The target is a LytTR family transcriptional regulator from Emticicia.

Target sequence: MNTAKPILPNEIVYLEADQNYSILHLKNGHKSLSAFTLKHYHNKLGINHFLRIHRSFLLNPEYISDIYKAGGIFFIKMSNGKHIQVSRRKKLLVKNL

Starting minibinder sequence: QKYKLKEIIEMSYESFIEFIKELSKKYKVEKVEENDEYILYEVDGIILLFMKGMERLLIFISQ

Modelled complex:
Amino acid sequence: MNTAKPILPNEIVYLEADQNYSILHLKNGHKSLSAFTLKHYHNKLGINHFLRIHRSFLLNPEYISDIYKAGGIFFIKMSNGKHIQVSRRKKLLVKNL
Amino acid sequence: QKYKLKEIIEMSYESFIEFIKELSKKYKVEKVEENDEYILYEVDGIILLFMKGMERLLIFISQ
């Protein structure tokens, strides 16, 4: 089944949410702006097992190179040089104060 | 400290829990963080990141 889109999943290093838009960071160093959400792309691109490590980032695991710890926080480094914090959801602990 | 991604394994949550249980028999296994999206473990030069929704385990090994 062909799509009308010219961008293949393996060309995408990661996607980033920017307000009402998604930014596709491509392996050739270019960026593509899309009106579709990360949720939309996650559903469409899920066959390549893109990882939602952060509410604002959708990562292609084929371009993950490292994880490292700085200041007690873990970060993922992508092969294109992008560093993304492994997001920790903070909730609920204060309900018993 | 830096750990390089070496392997991505398809694994159910139940299988991951069993893997951690077996691993803890031989190594000191420390849970670093857990939320509704992932579980992060540190194990003697290895980082294990389990993505709950995708049922995938990422294995990073120290350089």

All structures and binding outcomes described here are computed predictions, and none comes from an experiment.

The first mutant changes binder Lys4 to Asn in strand 1 and Glu33 to Tyr in strand 2. It ranks about level with the starting design, which remains the running best. Salt bridges to target Asp66 and Arg88 disappear, while in a shifted pose the tyrosine rests against target Val86 and Ser87. The new contacts may offset the lost ones.

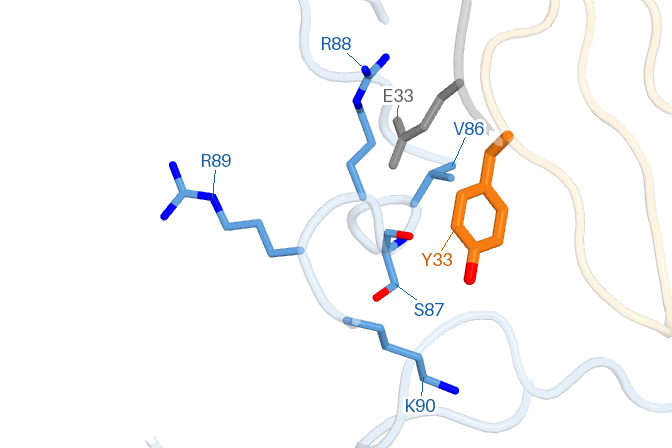
Glu33 to Tyr beside target Val86, Ser87 and Arg88, with the old side chain gray, the new one orange and target residues blue. The close-ups each come from a single predicted structure, whose polar contacts are dashed; the text follows the consensus of the predictions, so the two can differ.

Changing Arg56 to Glu, in binder strand 5, is predicted to weaken binding and is not kept. The arginine has no stable partner on the target, and the mutant cannot be placed reliably, so contacts do not explain the cost of this charge reversal.

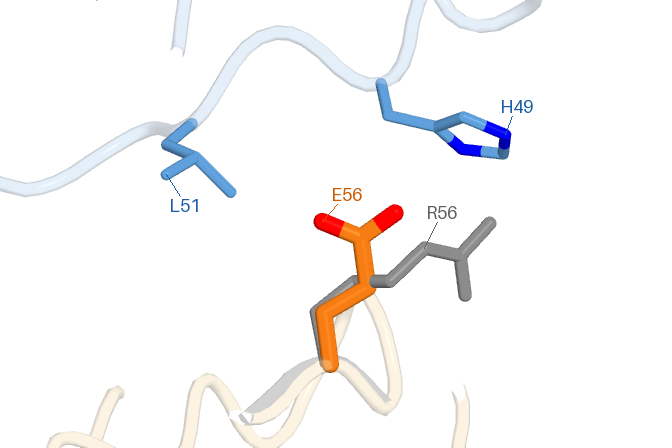
Arg56 to Glu, overlaid on the earlier pose, near target His49 and Leu51.

A mutant combining Glu33 to Gln, Ile47 to Gln in strand 4 and Phe60 to Ile in strand 5 ranks far lower. In the running best, binder Ile47 and Phe60 together cover target Ile64, Ile67 and Phe74, and binder Glu33 pairs with target Arg88. The mutant has no dependable pose. Polar or smaller side chains plausibly cover this hydrophobic patch poorly, although no single substitution can be blamed.

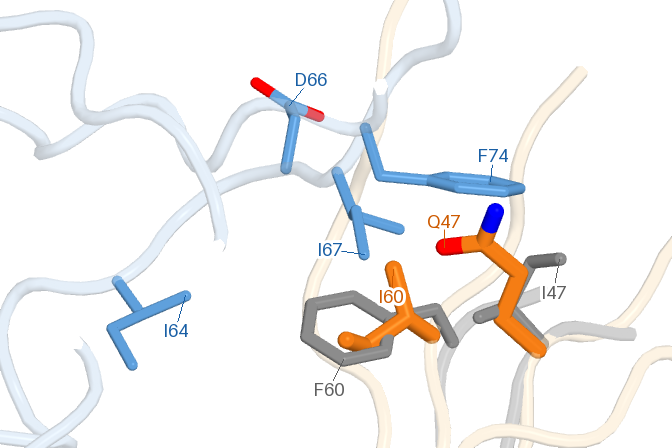
Phe60 to Ile and Ile47 to Gln, overlaid on the earlier pose, with target Ile64, Asp66, Ile67 and Phe74.

Asp36 to Glu, in a binder loop, leaves predicted binding essentially unchanged and is not adopted. The charge is conserved, and neither side chain engages the target consistently.

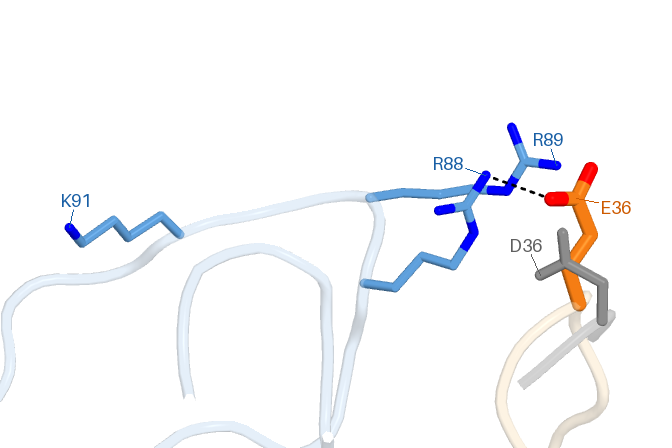
Asp36 to Glu near target Arg88, Arg89 and Lys91.

At the next loop position, Glu37 to Ala also ranks about the same, so the running best stands. The glutamate only grazes target Arg52, Ile53 and Arg89, which may be why losing these contacts costs little.

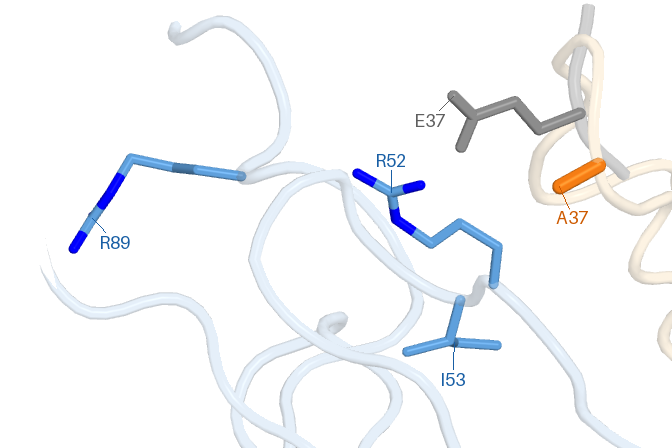
Glu37 to Ala with target Arg52, Ile53 and Arg89.

In binder strand 1, Ile8 to His is predicted to strengthen binding, and this mutant becomes the running best. Isoleucine lies against target Pro61, whereas the more polar histidine only brushes Pro61 and Glu62. The benefit may be indirect, since binder Lys2, Tyr38 and Met51 gain packing against target Tyr68, Leu51 and Pro61, respectively.

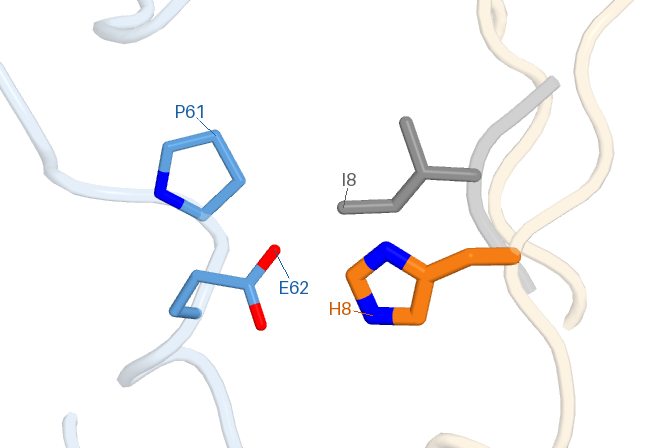
Ile8 to His beside target Pro61 and Glu62.

On this background, Glu37 to Gln ranks lower. Both side chains lean on target Arg52, but binder Met54 loses its contact with target Leu51. Removing a negative charge beside arginine might matter now that the loop packs there, though the earlier tolerance of alanine argues against a general need for that charge.

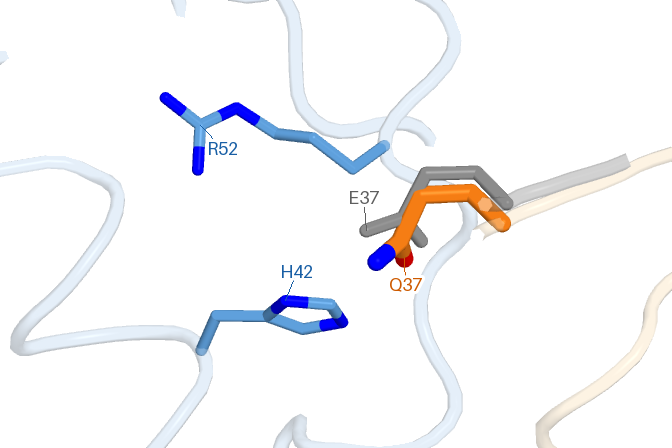
Glu37 to Gln with target His42 and Arg52.

Together, Tyr3 to Gln, Lys4 to Met and Glu33 to Arg are predicted to weaken binding greatly. No reliable pose emerges. Binder Tyr3, in strand 1, normally covers target Ile67 and hydrogen bonds to it backbone to backbone. Losing the ring could loosen this strand pairing, and the new arginine could repel target Arg88, but the effects cannot be separated.

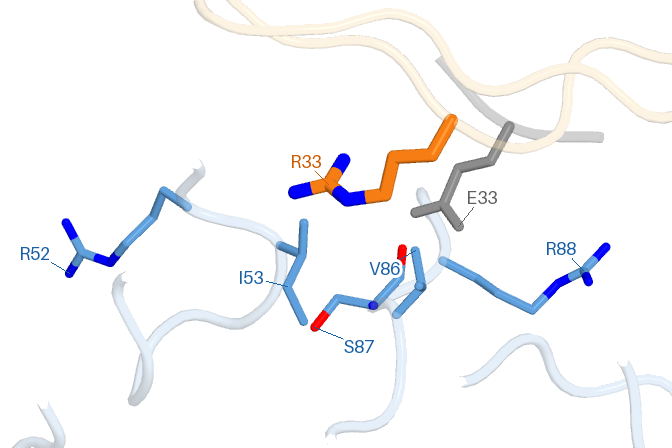
Glu33 to Arg near target Val86, Ser87 and Arg88.

The mutant carrying Leu5 to Met in strand 1, Tyr38 to Phe in strand 3 and Leu58 to Phe in strand 5 ranks higher, and all three are carried forward. As the pose shifts, binder Met5 keeps the contact with target Ile64, Phe38 keeps that with target Val86, and the larger Phe58 reaches target Leu51. Binder His8 also settles against target His49 and Pro61. Better packing may outweigh the hydrogen bonds and salt bridge lost along strand 1, but the credit belongs to the set.

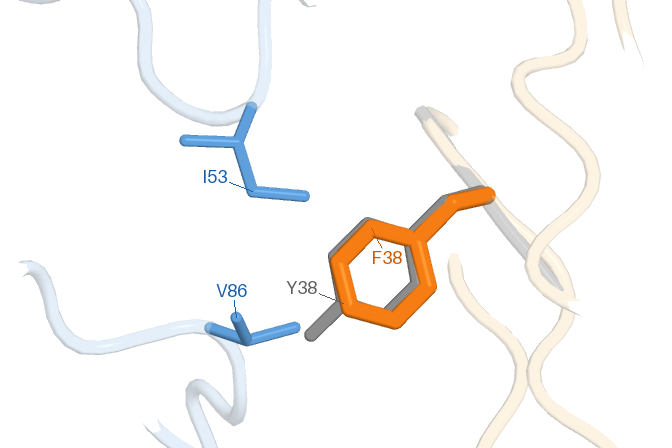
Tyr38 to Phe with target Ile53 and Val86, the old binder overlaid on the new pose.

Pairing Asn35 to Trp, in strand 2, with Glu37 to Asp gives a far lower rank. The tryptophan finds target Leu92, but the shorter aspartate holds no contact, and binder Glu33 loses a hydrogen bond to the backbone of target Arg88. The added hydrophobic contact apparently cannot repay the disturbance around it.

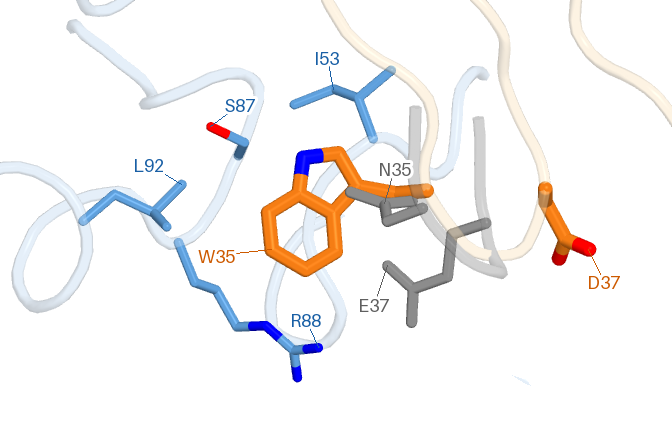
Asn35 to Trp and Glu37 to Asp with target Ile53, Ser87, Arg88 and Leu92.

Predicted binding weakens sharply with His8 to Tyr, Glu33 to Met and Phe58 to Ile.

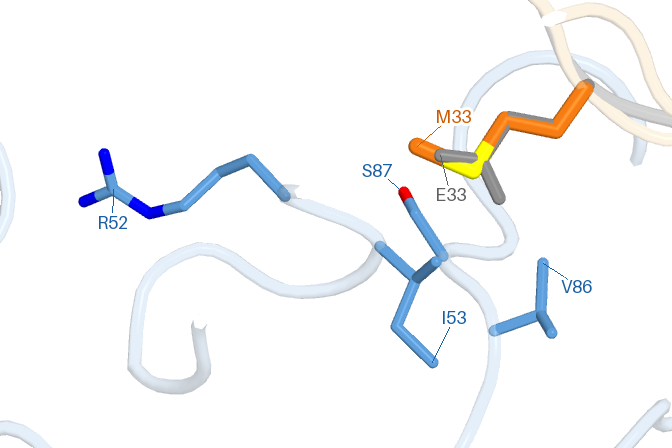
Glu33 to Met with target Ile53, Val86 and Ser87.

Lys2 to Arg in strand 1, together with Met51 to Val in strand 4, is predicted to strengthen binding and gives the new running best. The lysine merely lies against target Asp66, whereas arginine forms a salt bridge with it and also packs against target Tyr68, as suits a broad, flat cationic group. Valine retains target Leu51 but gives up Ile53. In the shifted pose, binder Gln1 regains a backbone hydrogen bond to target Lys69. Firmer anchoring of strand 1 is a plausible cause, though neither substitution is tested alone.

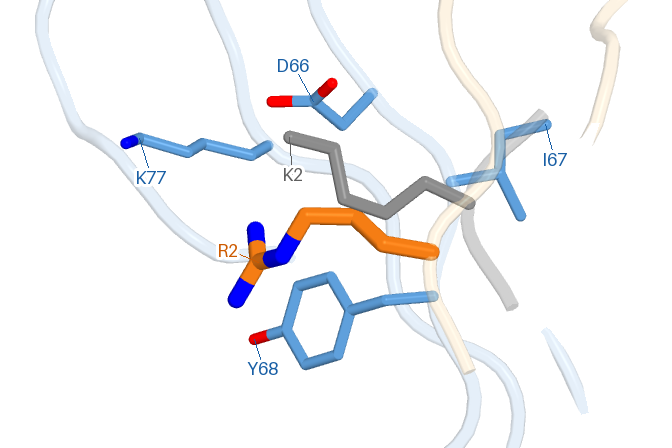
Lys2 to Arg with target Asp66, Tyr68 and Lys77.

In a binder loop, Met54 to Gln ranks far lower. Methionine spreads across target Asn48, His49 and Pro61, while glutamine contacts only Asn48, hydrogen bonding to its backbone. That bond seems a poor exchange for the wider packing of a flexible, nonpolar side chain.

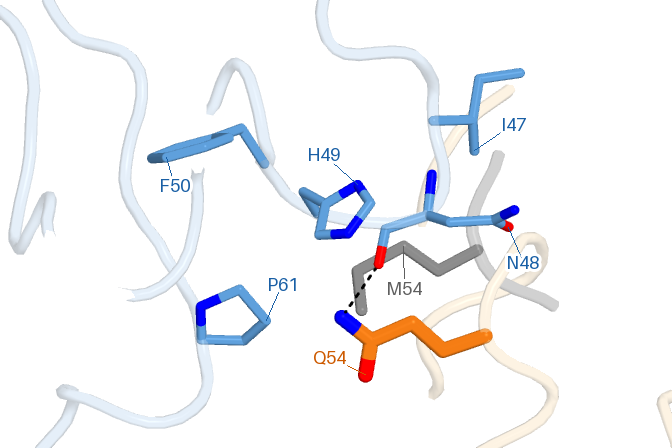
Met54 to Gln with target Asn48, His49 and Pro61.

The combination of Arg2 to Gln, Glu37 to Asp and Phe58 to Val is predicted to weaken binding. Glutamine replaces the salt bridge to target Asp66 with a hydrogen bond and leaves Tyr68, while the small valine loses the ring's contact with target Pro61. In the altered pose, the aspartate hydrogen bonds to target His42 and the Arg52 backbone, apparently without making up the difference.

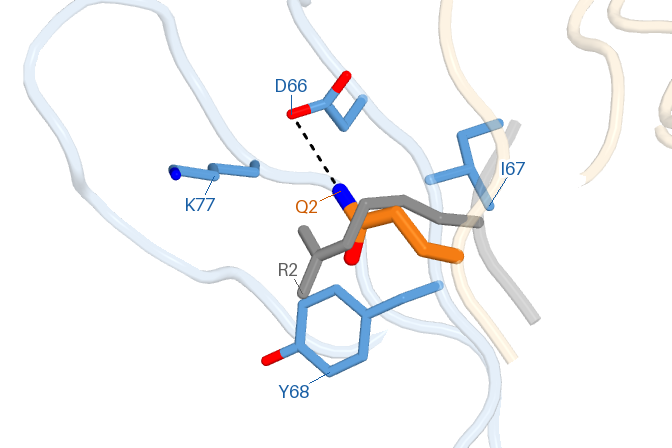
Arg2 to Gln with target Asp66, Tyr68 and Lys77.

Met54 to His ranks lower than the running best. The ring keeps target His49 but loses Asn48 and Pro61. As with glutamine, a more polar replacement covers less of this surface, which suggests that methionine's breadth of contact matters.

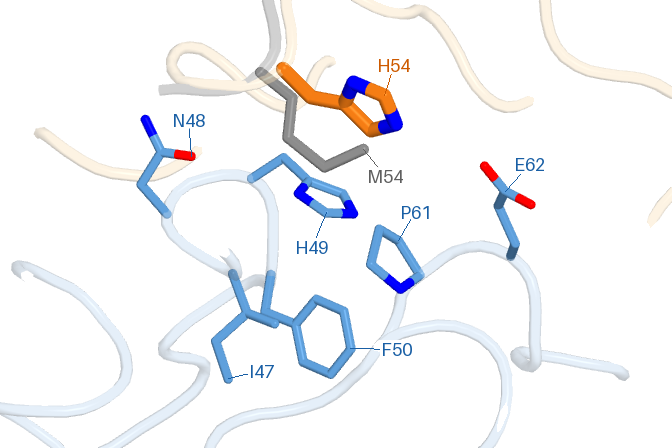
Met54 to His with target Asn48, His49 and Pro61.

Lys4 to Arg makes no appreciable difference to predicted binding and is not retained. Either cation only skims target Ser65 and Asp66, so the exchange that adds contacts at binder position 2 adds none here.

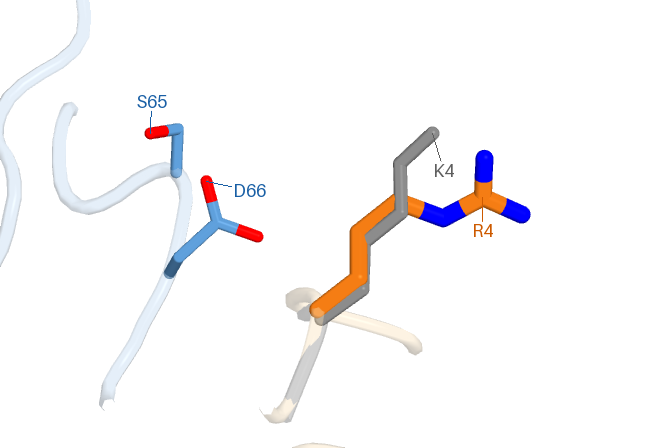
Lys4 to Arg beside target Ser65 and Asp66.

With Tyr3 to Phe and His8 to Phe, the mutant ranks far lower. Binder Phe3 preserves both the backbone hydrogen bond and the packing with target Ile67, whereas Phe8 loses histidine's contact with target Glu62. This points toward position 8, where a nonpolar ring would suit an acidic neighbor poorly, but a role for the tyrosine hydroxyl is not excluded.

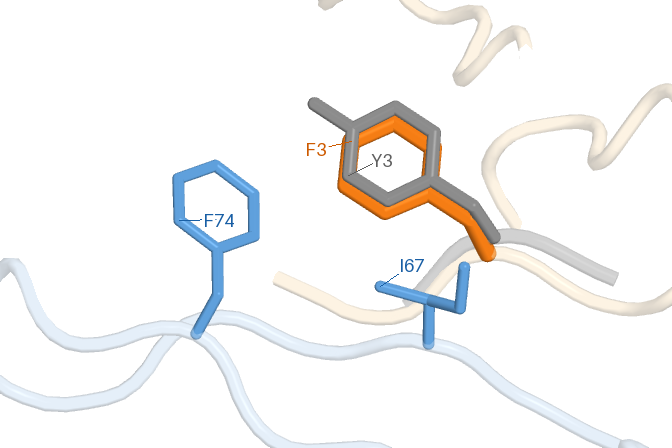
Tyr3 to Phe with target Ile67 and Phe74.

Tyr3 to Val plus Phe58 to Tyr is predicted to weaken binding markedly. The new tyrosine hydrogen bonds to target Glu62, but the pose moves and valine loses hold of target Ile67. Binder Gln1 and Arg2 also lose their bonds to target Lys69 and Asp66, suggesting that the start of strand 1 peels away.

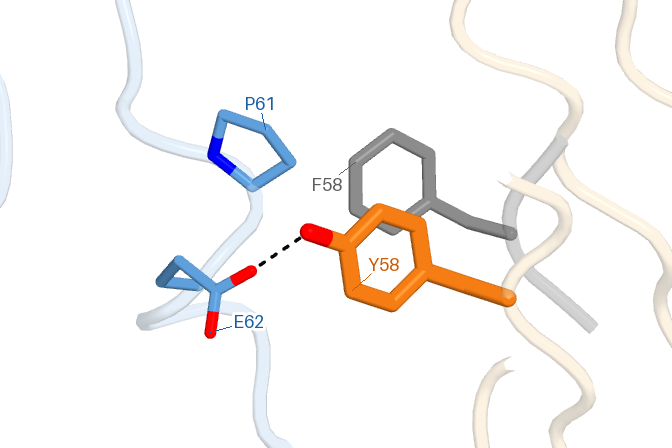
Phe58 to Tyr beside target Pro61 and Glu62.

A mutant with Phe38 to Tyr and Arg56 to Lys ranks lower. The tyrosine stays on target Leu51 and Ile53 but loses Val86, while the lysine gains a salt bridge to target Glu62. A hydroxyl may fit this nonpolar patch poorly, although the loss of binder Arg56 could also contribute.

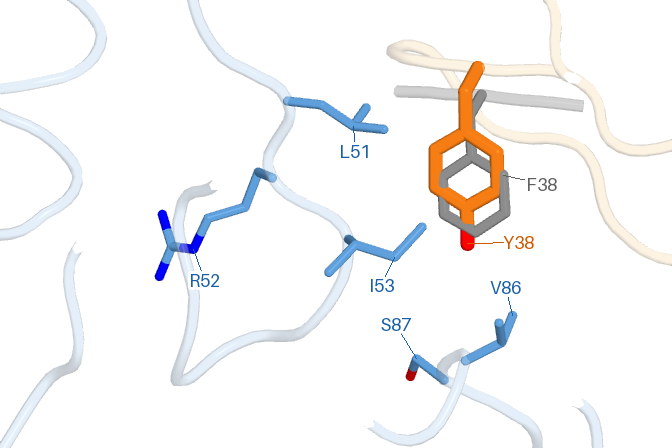
Phe38 to Tyr with target Leu51, Ile53 and Val86.

The best design overall carries Lys2 to Arg, Leu5 to Met, Ile8 to His, Tyr38 to Phe, Met51 to Val and Leu58 to Phe. It ranks far higher than the start, and its interface is predicted with confidence.

Final sequence: QRYKMKEHIEMSYESFIEFIKELSKKYKVEKVEENDEFILYEVDGIILLFVKGMERLFIFISQ

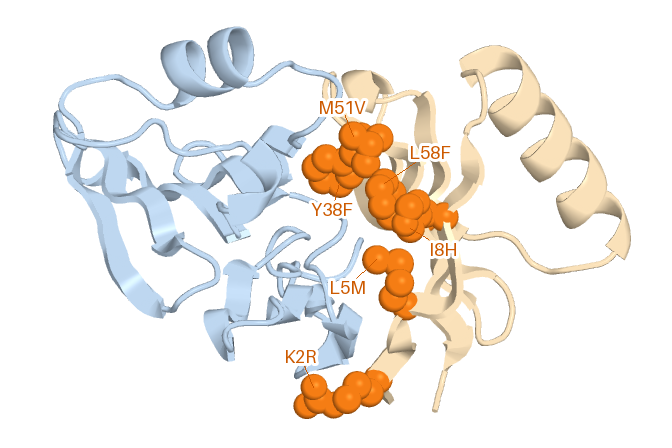
The final complex, with the target pale blue, the binder pale orange and side chains that differ from the start as orange spheres.

The predictions favor a binder whose first strand pairs with the backbone of target Ile67 and Lys69, with binder Arg2 engaging target Asp66 and Tyr68, and binder Tyr3 covering target Ile67. They also favor broad nonpolar packing: binder Met5, Val32, Ile47 and Phe60 over target Ile64, Ile67 and Phe74; binder Phe38 and Val51 over target Leu51, Ile53 and Val86; and a flexible Met54 and aromatic Phe58 around target Pro61. At the margins, the preferred design places histidine at position 8 beside target Glu62, and glutamates at 33 and 37 beside target Arg88 and Arg52. Binder positions 4 and 36 tolerate conservative changes.

The clearest thing to avoid is a polar replacement for binder Met54, followed by glutamate at 56 or glutamine at 37. Combined substitutions also caution against removing the rings at binder positions 3, 58 and 60, making position 47 polar, or putting Phe or Tyr at position 8. In these predictions, a new hydrogen bond or salt bridge seldom compensates for lost packing.